The target was the 60S ribosome subunit biogenesis protein NIP7 homolog from Plasmodiidae.

Target sequence: MRPLNDQETMIVFKKLSKFVGNNLLTMLSYSNEEYILRLHRSNVYFVRADVAKQAESLNKNSLISMGICLGKFTKTNNFFIKITAISFLNQFCIHKIWLKESGEKNFLFGNNVLKSHLLKISDNIKKGDGIMVLSMNDNPIGFGISVRNTQDIKILNVTDTVLIHQSDIGEYLRCETAI

Starting binder: SRAAMARLEALLAELSRLVGGVQFEAAARAVKDPGLEEKLDALERKVDREARRVDDDDPDAEDQRTLIFLLKLMIQLVKQARRRWLERERRRRQ

Folding the sequences together gives this model.
Amino acid sequence: MRPLNDQETMIVFKKLSKFVGNNLLTMLSYSNEEYILRLHRSNVYFVRADVAKQAESLNKNSLISMGICLGKFTKTNNFFIKITAISFLNQFCIHKIWLKESGEKNFLFGNNVLKSHLLKISDNIKKGDGIMVLSMNDNPIGFGISVRNTQDIKILNVTDTVLIHQSDIGEYLRCETAI
Amino acid sequence: SRAAMARLEALLAELSRLVGGVQFEAAARAVKDPGLEEKLDALERKVDREARRVDDDDPDAEDQRTLIFLLKLMIQLVKQARRRWLERERRRRQ
């Protein structure tokens, strides 16, 4: 387990900023306690600094459970936010969409969100923004990337894609780890 | 424009040189530098000047705003790390 280098840090922060925007500083400065980023087997963890220091003297397997896994680097050096970050991301995410029940089922199988699936949508979404996806009961169920501006959605066909799927809570059933 | 992106990338390189990297932990040695906050303030003023120059018609404008945002974020994180270090040092001496 090691600190991120400069390139890795900028990639992670750029990806997070797509979802949380101006809230990123607040997110990274959350609480009086000092938090740090650690890389372990391509996974990026947001952990308390004192816990990370103590874990150097403890079983390394237990370190994985001591923080929030924000995501994973791919072999092509892209950063992919993992579903393990959903509750943390939801606290700071700027833009949200809510799905009808049928849209929720489709999304939880890994499919993109269509206009016909939408129940409600935040104002001022731009193409490329990170979006928290919620059920009709206001529960976070995943996240994705918008391919539309909010103002354009009214003129779409009901089968047009609004959001590209990134992650969903159904991934736990498909062996997504909490690490 | 490529010239604007190059200036912003140079500011990121300047920040990285000042703190030994742009990550939280890289700042640990730098936070002891008594001149660090003045150097960070000077760098932030350069970033603010670039922010005022962003042309909304520039095809790179969104990338410029993103890099400006990240630069300001990093400067604030380093300043926070220094303030925490100074407070710990003050308490240790009591």

None of these binders was made or tested; all structures and outcomes are computed predictions.

## Val31→Ile and Phe69→His

Against the target, the mutant with Val31→Ile and Phe69→His was predicted to perform far worse than the starting binder, which remained the template. Val31, in binder helix 2, had made no steady contact, whereas Phe69, in helix 4, had rested on target Ser17, Gly21, Asn22 and Leu24. The mutant could not be placed reliably on the target. Histidine's more polar ring was the likelier cause, but neither swap was tried alone.

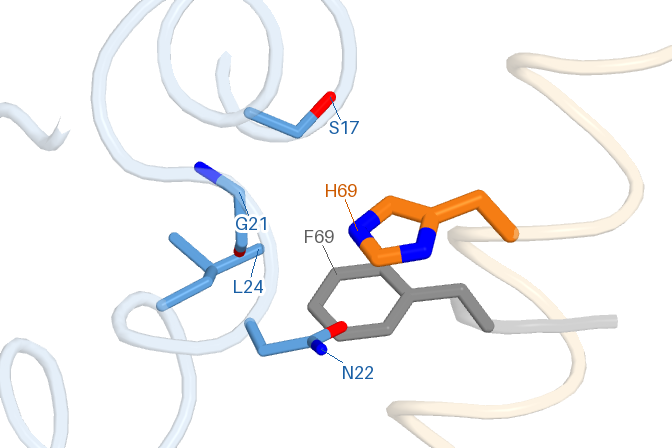
Phe69→His, with the old side chain gray, the new one orange, and target Ser17, Gly21, Asn22 and Leu24 blue. In every panel, a dashed line is a polar contact in that particular model; the description keeps to bonds found in a majority of the models.

## Arg84→Tyr

The Arg84→Tyr mutant behaved as a severely compromised binder in the prediction and was dropped. Arg84, in helix 4, had only grazed target Asn32 and Glu34, yet with tyrosine no dependable binding arrangement emerged. Such faint contacts explained little, although a flexible, positive side chain may have suited this acidic target loop better than a rigid ring.

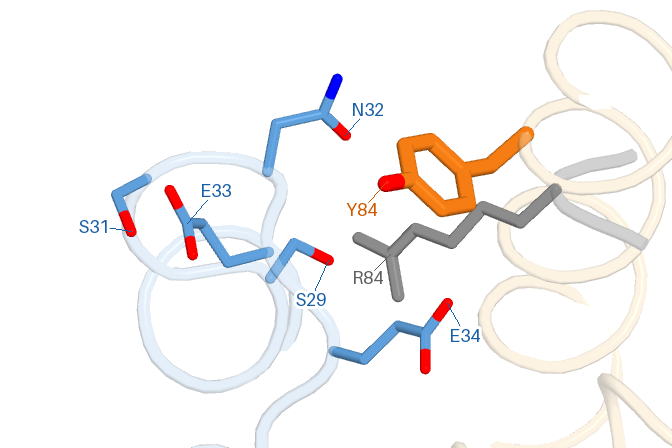
Arg84→Tyr beside target Ser29, Ser31, Asn32, Glu33 and Glu34.

## Ala81→Arg

The model indicated that Ala81→Arg greatly strengthened the interface, and this mutant became the template. Alanine had made no lasting contact from helix 4. Arginine lay against target Glu34 and hydrogen-bonded to the backbone of target Tyr35, so its reach probably mattered. Binder Arg84 also gained a hydrogen bond to the backbone of target Ser31, while binder Phe69, Leu73 and Leu77 gave up some packing.

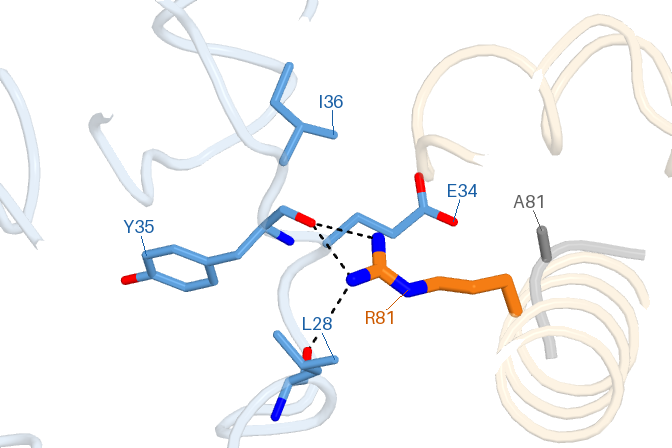
Ala81→Arg with target Leu28, Glu34, Tyr35 and Ile36.

## Leu77→Val

The Leu77→Val mutant was predicted to perform on par with the template, which kept leucine. The shorter helix 4 side chain still touched target Leu25 but no longer reached Leu28. Elsewhere, binder Arg84 lost its new hydrogen bond, while binder Asp63 and Arg88 formed salt bridges with target Lys14 and Glu34, respectively. Gains and losses may have cancelled.

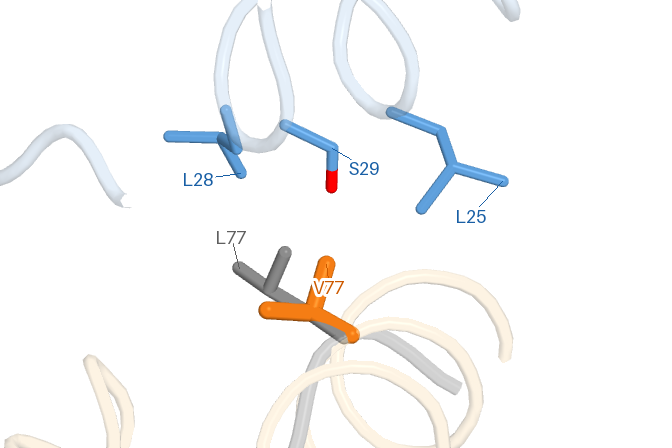
Leu77→Val facing target Leu25, Leu28 and Ser29.

## Leu73→Val

Leu73→Val gave an improved binder in the model and joined Arg81 in the template. From helix 4, leucine had contacted the hydrophobic target residues Phe13, Leu24 and Leu25; valine touched only the leucines. No new contact explained the gain. A side chain that branched nearer the backbone may simply have fitted this patch more comfortably.

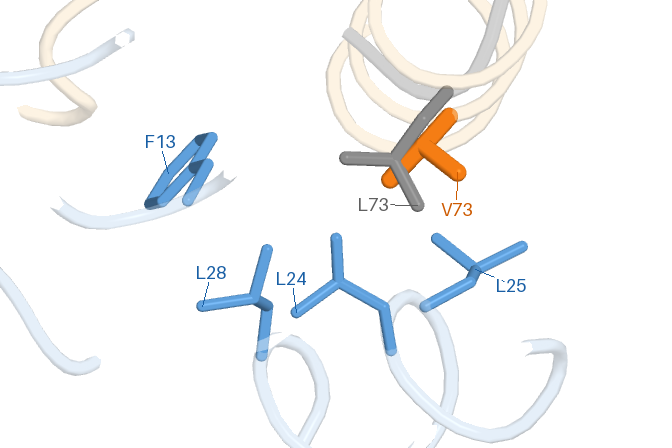
Leu73→Val among target Phe13, Leu24, Leu25 and Leu28.

## Arg88→Asn

According to the model, Arg88→Asn left the strength of the interface about the same, and it was not adopted. Neutral, shorter asparagine gave up the salt bridge from helix 4 to target Glu34, which instead accepted a hydrogen bond from the backbone of binder Ala26. That salt bridge appeared dispensable, as charge pairs exposed to water often are.

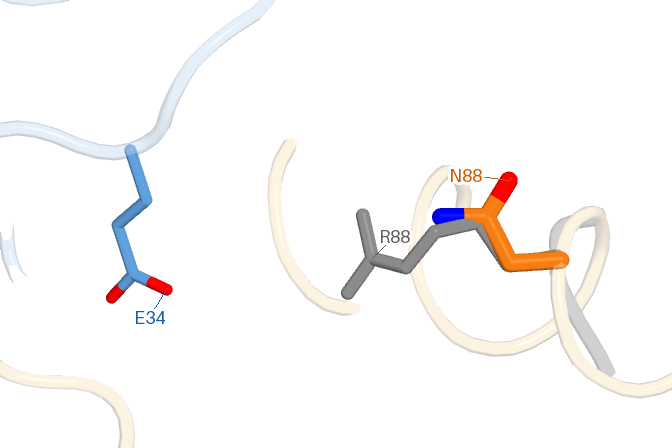
Arg88→Asn near target Glu34.

## Gly21→Tyr

Against the target, the Gly21→Tyr mutant was computed to perform worse than the template, so glycine stayed. This binder loop position had just brushed target Asp6. Tyrosine leaned on target Asn5 instead, and neighboring binder Val22 lost contact with target Thr9. Glycine permits backbone shapes that other residues resist, and the loop may have needed that freedom.

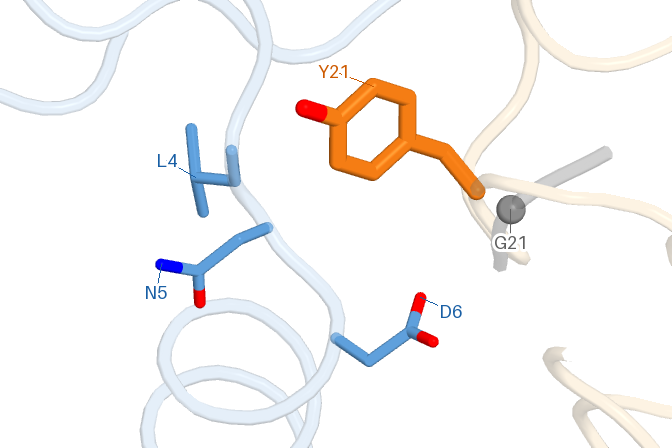
Gly21→Tyr alongside target Leu4, Asn5 and Asp6.

## Glu25→Asp

The Glu25→Asp mutant behaved as the template's equal in the prediction and was not carried forward. Glutamate, in helix 2, had touched target Ile36 and paired with target Arg38, while lying near the like charge of target Glu56. Aspartate kept only the salt bridge, perhaps trading a little packing for a little less repulsion.

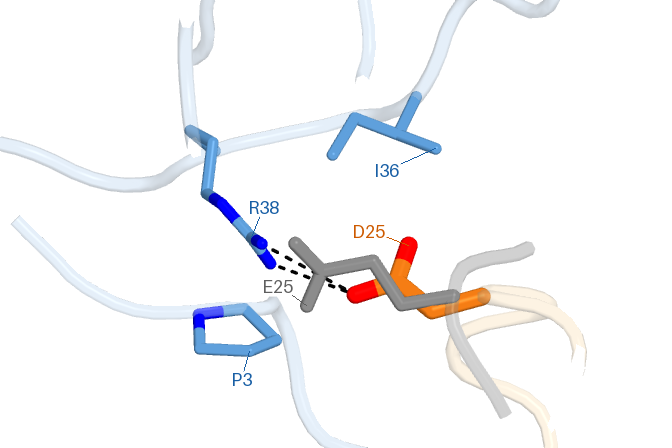
Glu25→Asp with target Pro3, Ile36 and Arg38.

## Glu25→Asp and Thr66→Tyr

The model indicated that Glu25→Asp with Thr66→Tyr greatly weakened the interface, and the template stood. Binder Asp25 again paired with target Arg38. In helix 4, Thr66 had rested against target Lys14; tyrosine kept that contact and added a hydrogen bond to the lysine's backbone. Because Glu25→Asp alone had been neutral, tyrosine was the probable cause. Its contacts did not explain the loss, though its bulk may have been hard to accommodate.

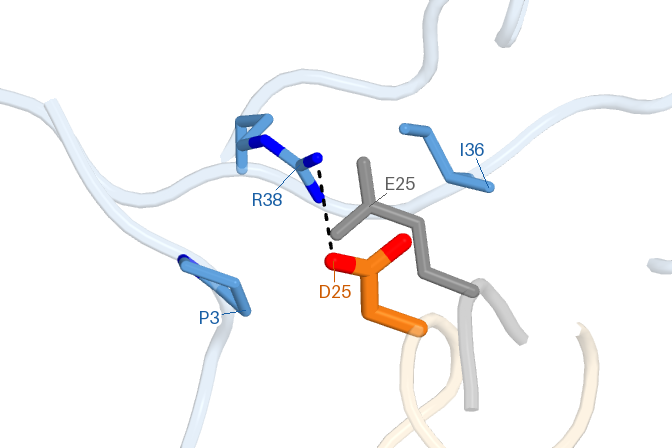
The Glu25→Asp swap of this pair, near target Pro3, Ile36 and Arg38.

## Leu70→Tyr

The Leu70→Tyr mutant was predicted to perform worse than the template and was set aside. Leucine, in helix 4, had nestled against Met10, Phe13 and Lys14 on a target helix. Tyrosine left Lys14, touched target Thr9 and hydrogen-bonded to target Asp6. Meanwhile, binder Val22 lost its backbone hydrogen bond to that aspartate, and binder Leu12 lost target Met10. The larger, polar ring seemed to make contacts at its neighbors' expense.

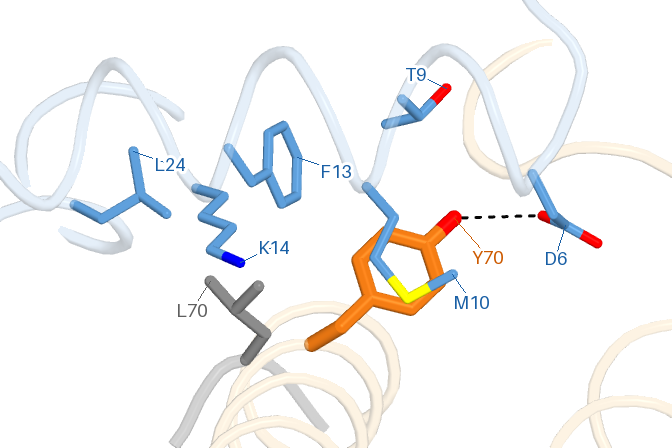
Leu70→Tyr facing target Asp6, Thr9, Met10, Phe13 and Lys14.

## Gln76→Met

In the model, Gln76→Met gave a binder equivalent to the template, so glutamine remained. Both side chains lay against target Leu25 from helix 4. Methionine is a more natural partner for leucine, but any benefit may have been offset as binder Phe24 lost contact with target Leu28, Tyr35 and Ile36.

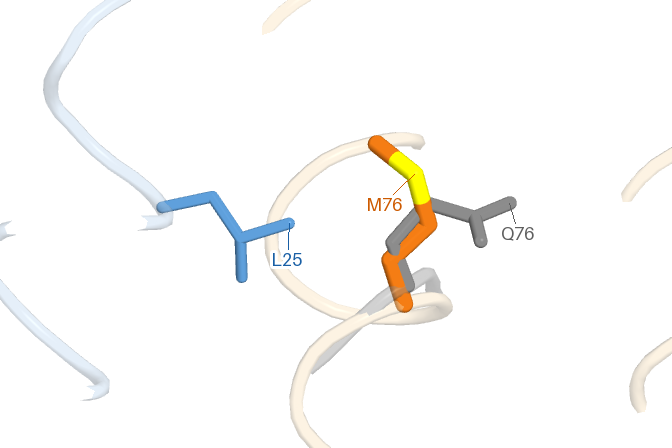
Gln76→Met beside target Leu25.

## Arg81→Trp

According to the model, Arg81→Trp weakened the interface sharply, and arginine was retained. Tryptophan pressed against target Glu34 and Ile36 but lacked arginine's hydrogen bond to the backbone of target Tyr35. Size alone was apparently not what this position needed; a broad, rigid ring probably fitted less well than a slender, flexible chain.

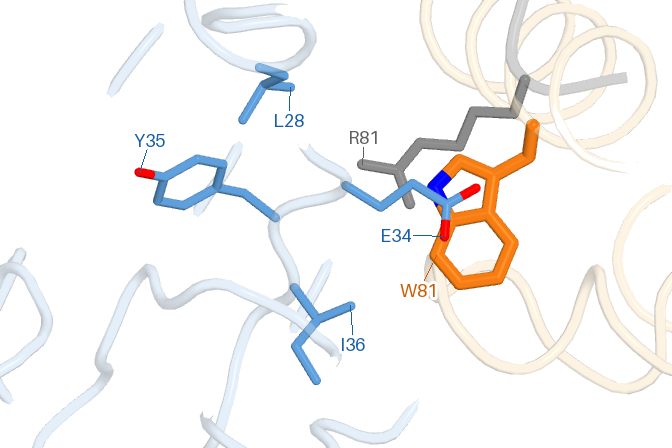
Arg81→Trp with target Leu28, Glu34, Tyr35 and Ile36.

## Phe24→Ser and Gln80→Ile

Against the target, the mutant with Phe24→Ser and Gln80→Ile was predicted to perform better than the template, and both swaps were carried forward. In the binder loop, Phe24 had contacted target Phe13, Leu28, Tyr35 and Ile36, whereas serine only skimmed target Pro3. Neighboring binder Gln23 now settled against target Leu4 and Thr9 and hydrogen-bonded to the backbone of target Leu37, although binder Glu25 lost its salt bridge.

In helix 4, Ile80 replaced a hydrogen bond to target Ser29 with packing against target Leu25 and Ser29. The rearranged loop, the added hydrophobic contact or both could have helped, since neither swap was tried alone.

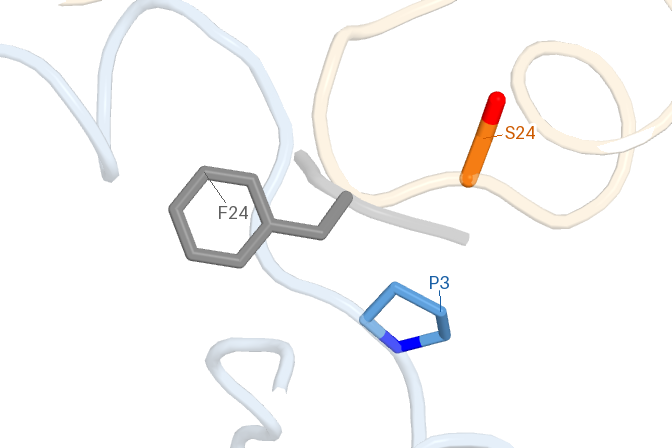
Phe24→Ser near target Pro3, with the old binder laid onto the new pose.

## Gln23→Gly

The Gln23→Gly mutant behaved as a compromised binder in the prediction and was dropped. Glycine still hydrogen-bonded to target Leu37, backbone to backbone, but glutamine's packing against target Leu4, Thr9 and Leu37 disappeared. Binder Val22 also lost its packing against target Asp6. This suggested that the glutamine side chain helped seat the loop.

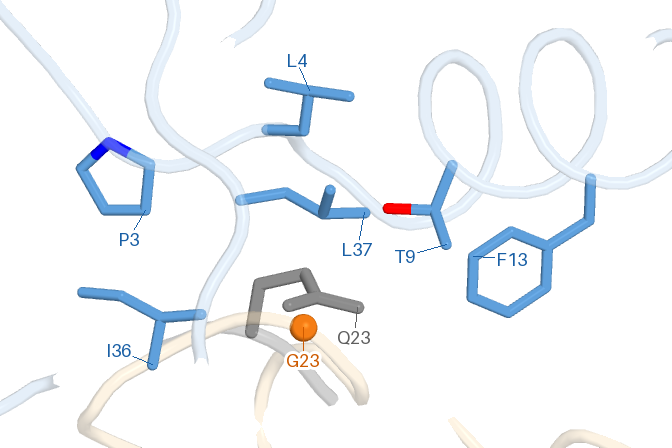
Gln23→Gly among target Pro3, Leu4, Thr9 and Leu37.

## Met74→Leu

The model indicated that Met74→Leu left the interface about as strong as before, and the template kept methionine. From helix 4, methionine had spanned target Asp6, Thr9, Met10 and Phe13. Leucine reached only Met10 and Phe13, suggesting that these hydrophobic partners were the ones that mattered.

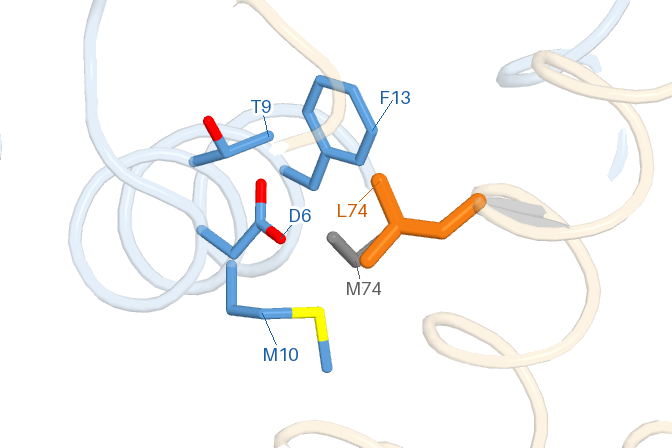
Met74→Leu facing target Asp6, Thr9, Met10 and Phe13.

## Val73→Ile

The Val73→Ile mutant was computed to perform on par with the template, so valine stayed. In this template, valine touched target Phe13 as well as Leu24 and Leu25, and isoleucine did likewise. Isoleucine is as large as leucine but branches at the beta carbon like valine, so the earlier gain here may have reflected shape more than size.

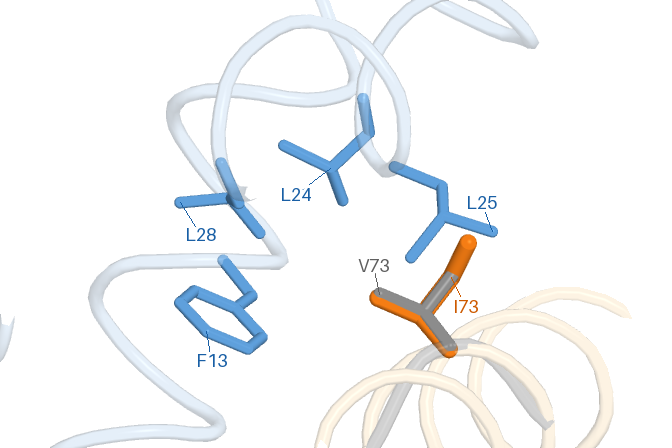
Val73→Ile among target Phe13, Leu24, Leu25 and Leu28.

## Arg81→Met

Arg81→Met gave a binder that matched the template in the prediction, and it was not adopted. Arginine by now both lay against target Glu34 and formed a salt bridge with it; methionine kept only the packing. Set beside alanine and tryptophan, this implied that a long, flexible chain mattered more than positive charge.

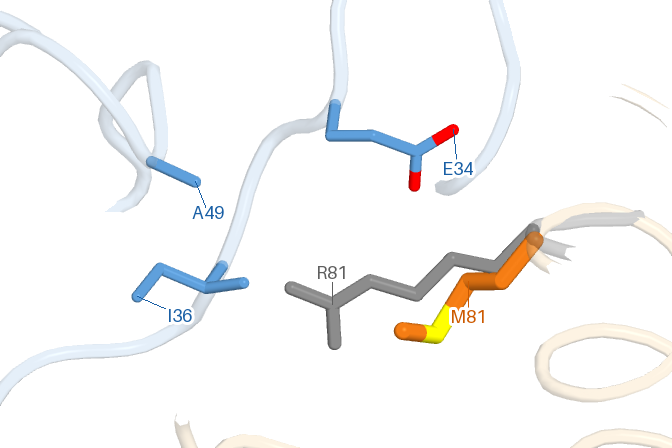
Arg81→Met with target Glu34, Ile36 and Ala49.

## Arg81→Ile and Arg84→Gln

According to the model, Arg81→Ile with Arg84→Gln weakened the interface, and both arginines stayed. Isoleucine scarcely reached target Glu34. Binder Arg84 had rested on target Asn32 and hydrogen-bonded to the backbones of target Ser29 and Ser31, whereas glutamine bonded only to the Asn32 backbone. A salt bridge from binder Arg88 to target Glu34 did not make up the difference. Either shortened side chain could have been responsible.

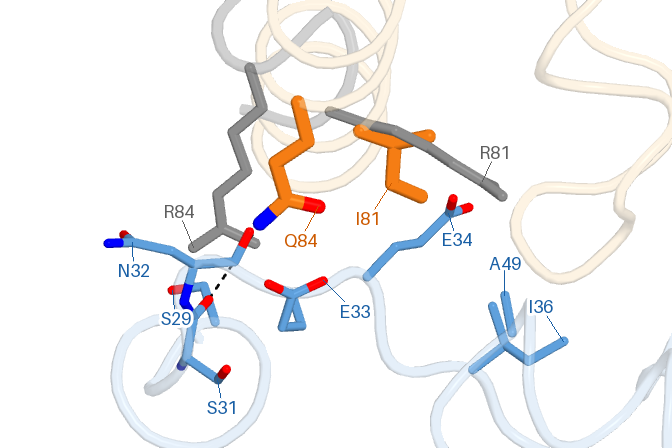
Arg81→Ile and Arg84→Gln beside target Ser29, Ser31, Asn32, Glu34 and Ile36.

## The best design and what the target favored

The best design carried Phe24→Ser, Leu73→Val, Gln80→Ile and Ala81→Arg. It was predicted to bind far better than the starting binder, with a confidently modelled interface.

Final binder: SRAAMARLEALLAELSRLVGGVQSEAAARAVKDPGLEEKLDALERKVDREARRVDDDDPDAEDQRTLIFLLKVMIQLVKIRRRRWLERERRRRQ

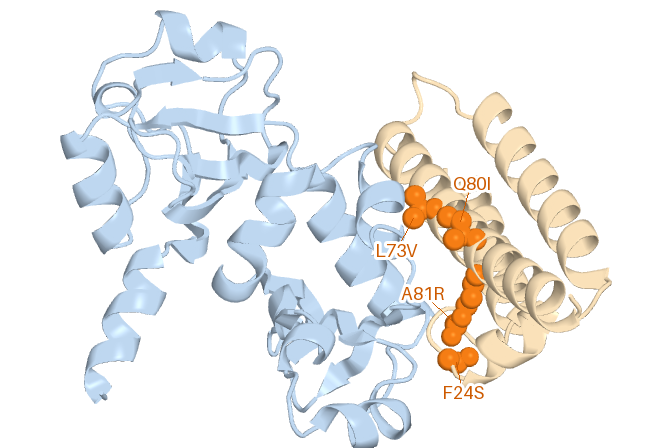
The whole final complex, with the target pale blue, the binder pale orange and side chains that differ from the start as orange spheres.

The predictions favored a hydrophobic face on binder helix 4, laid across target Met10, Phe13, Leu24, Leu25 and Leu28. That face worked best with phenylalanine at 69, leucine at 70 and a beta-branched residue at 73, and it accepted methionine or leucine at 74 and leucine or valine at 77. Toward target Ser31 through Glu34, the predictions favored a long, flexible side chain at binder position 81 and arginine at 84 to reach the target backbone.

In the binder loop, they favored glycine at 21 and glutamine at 23, with Val22 between them hydrogen-bonding through its backbone to target Asp6. Serine at 24 and isoleucine at 80 were supported only as a pair. The clearest thing to avoid was a new, large aromatic residue at binder position 21, 66, 70, 81 or 84, even where it added contacts.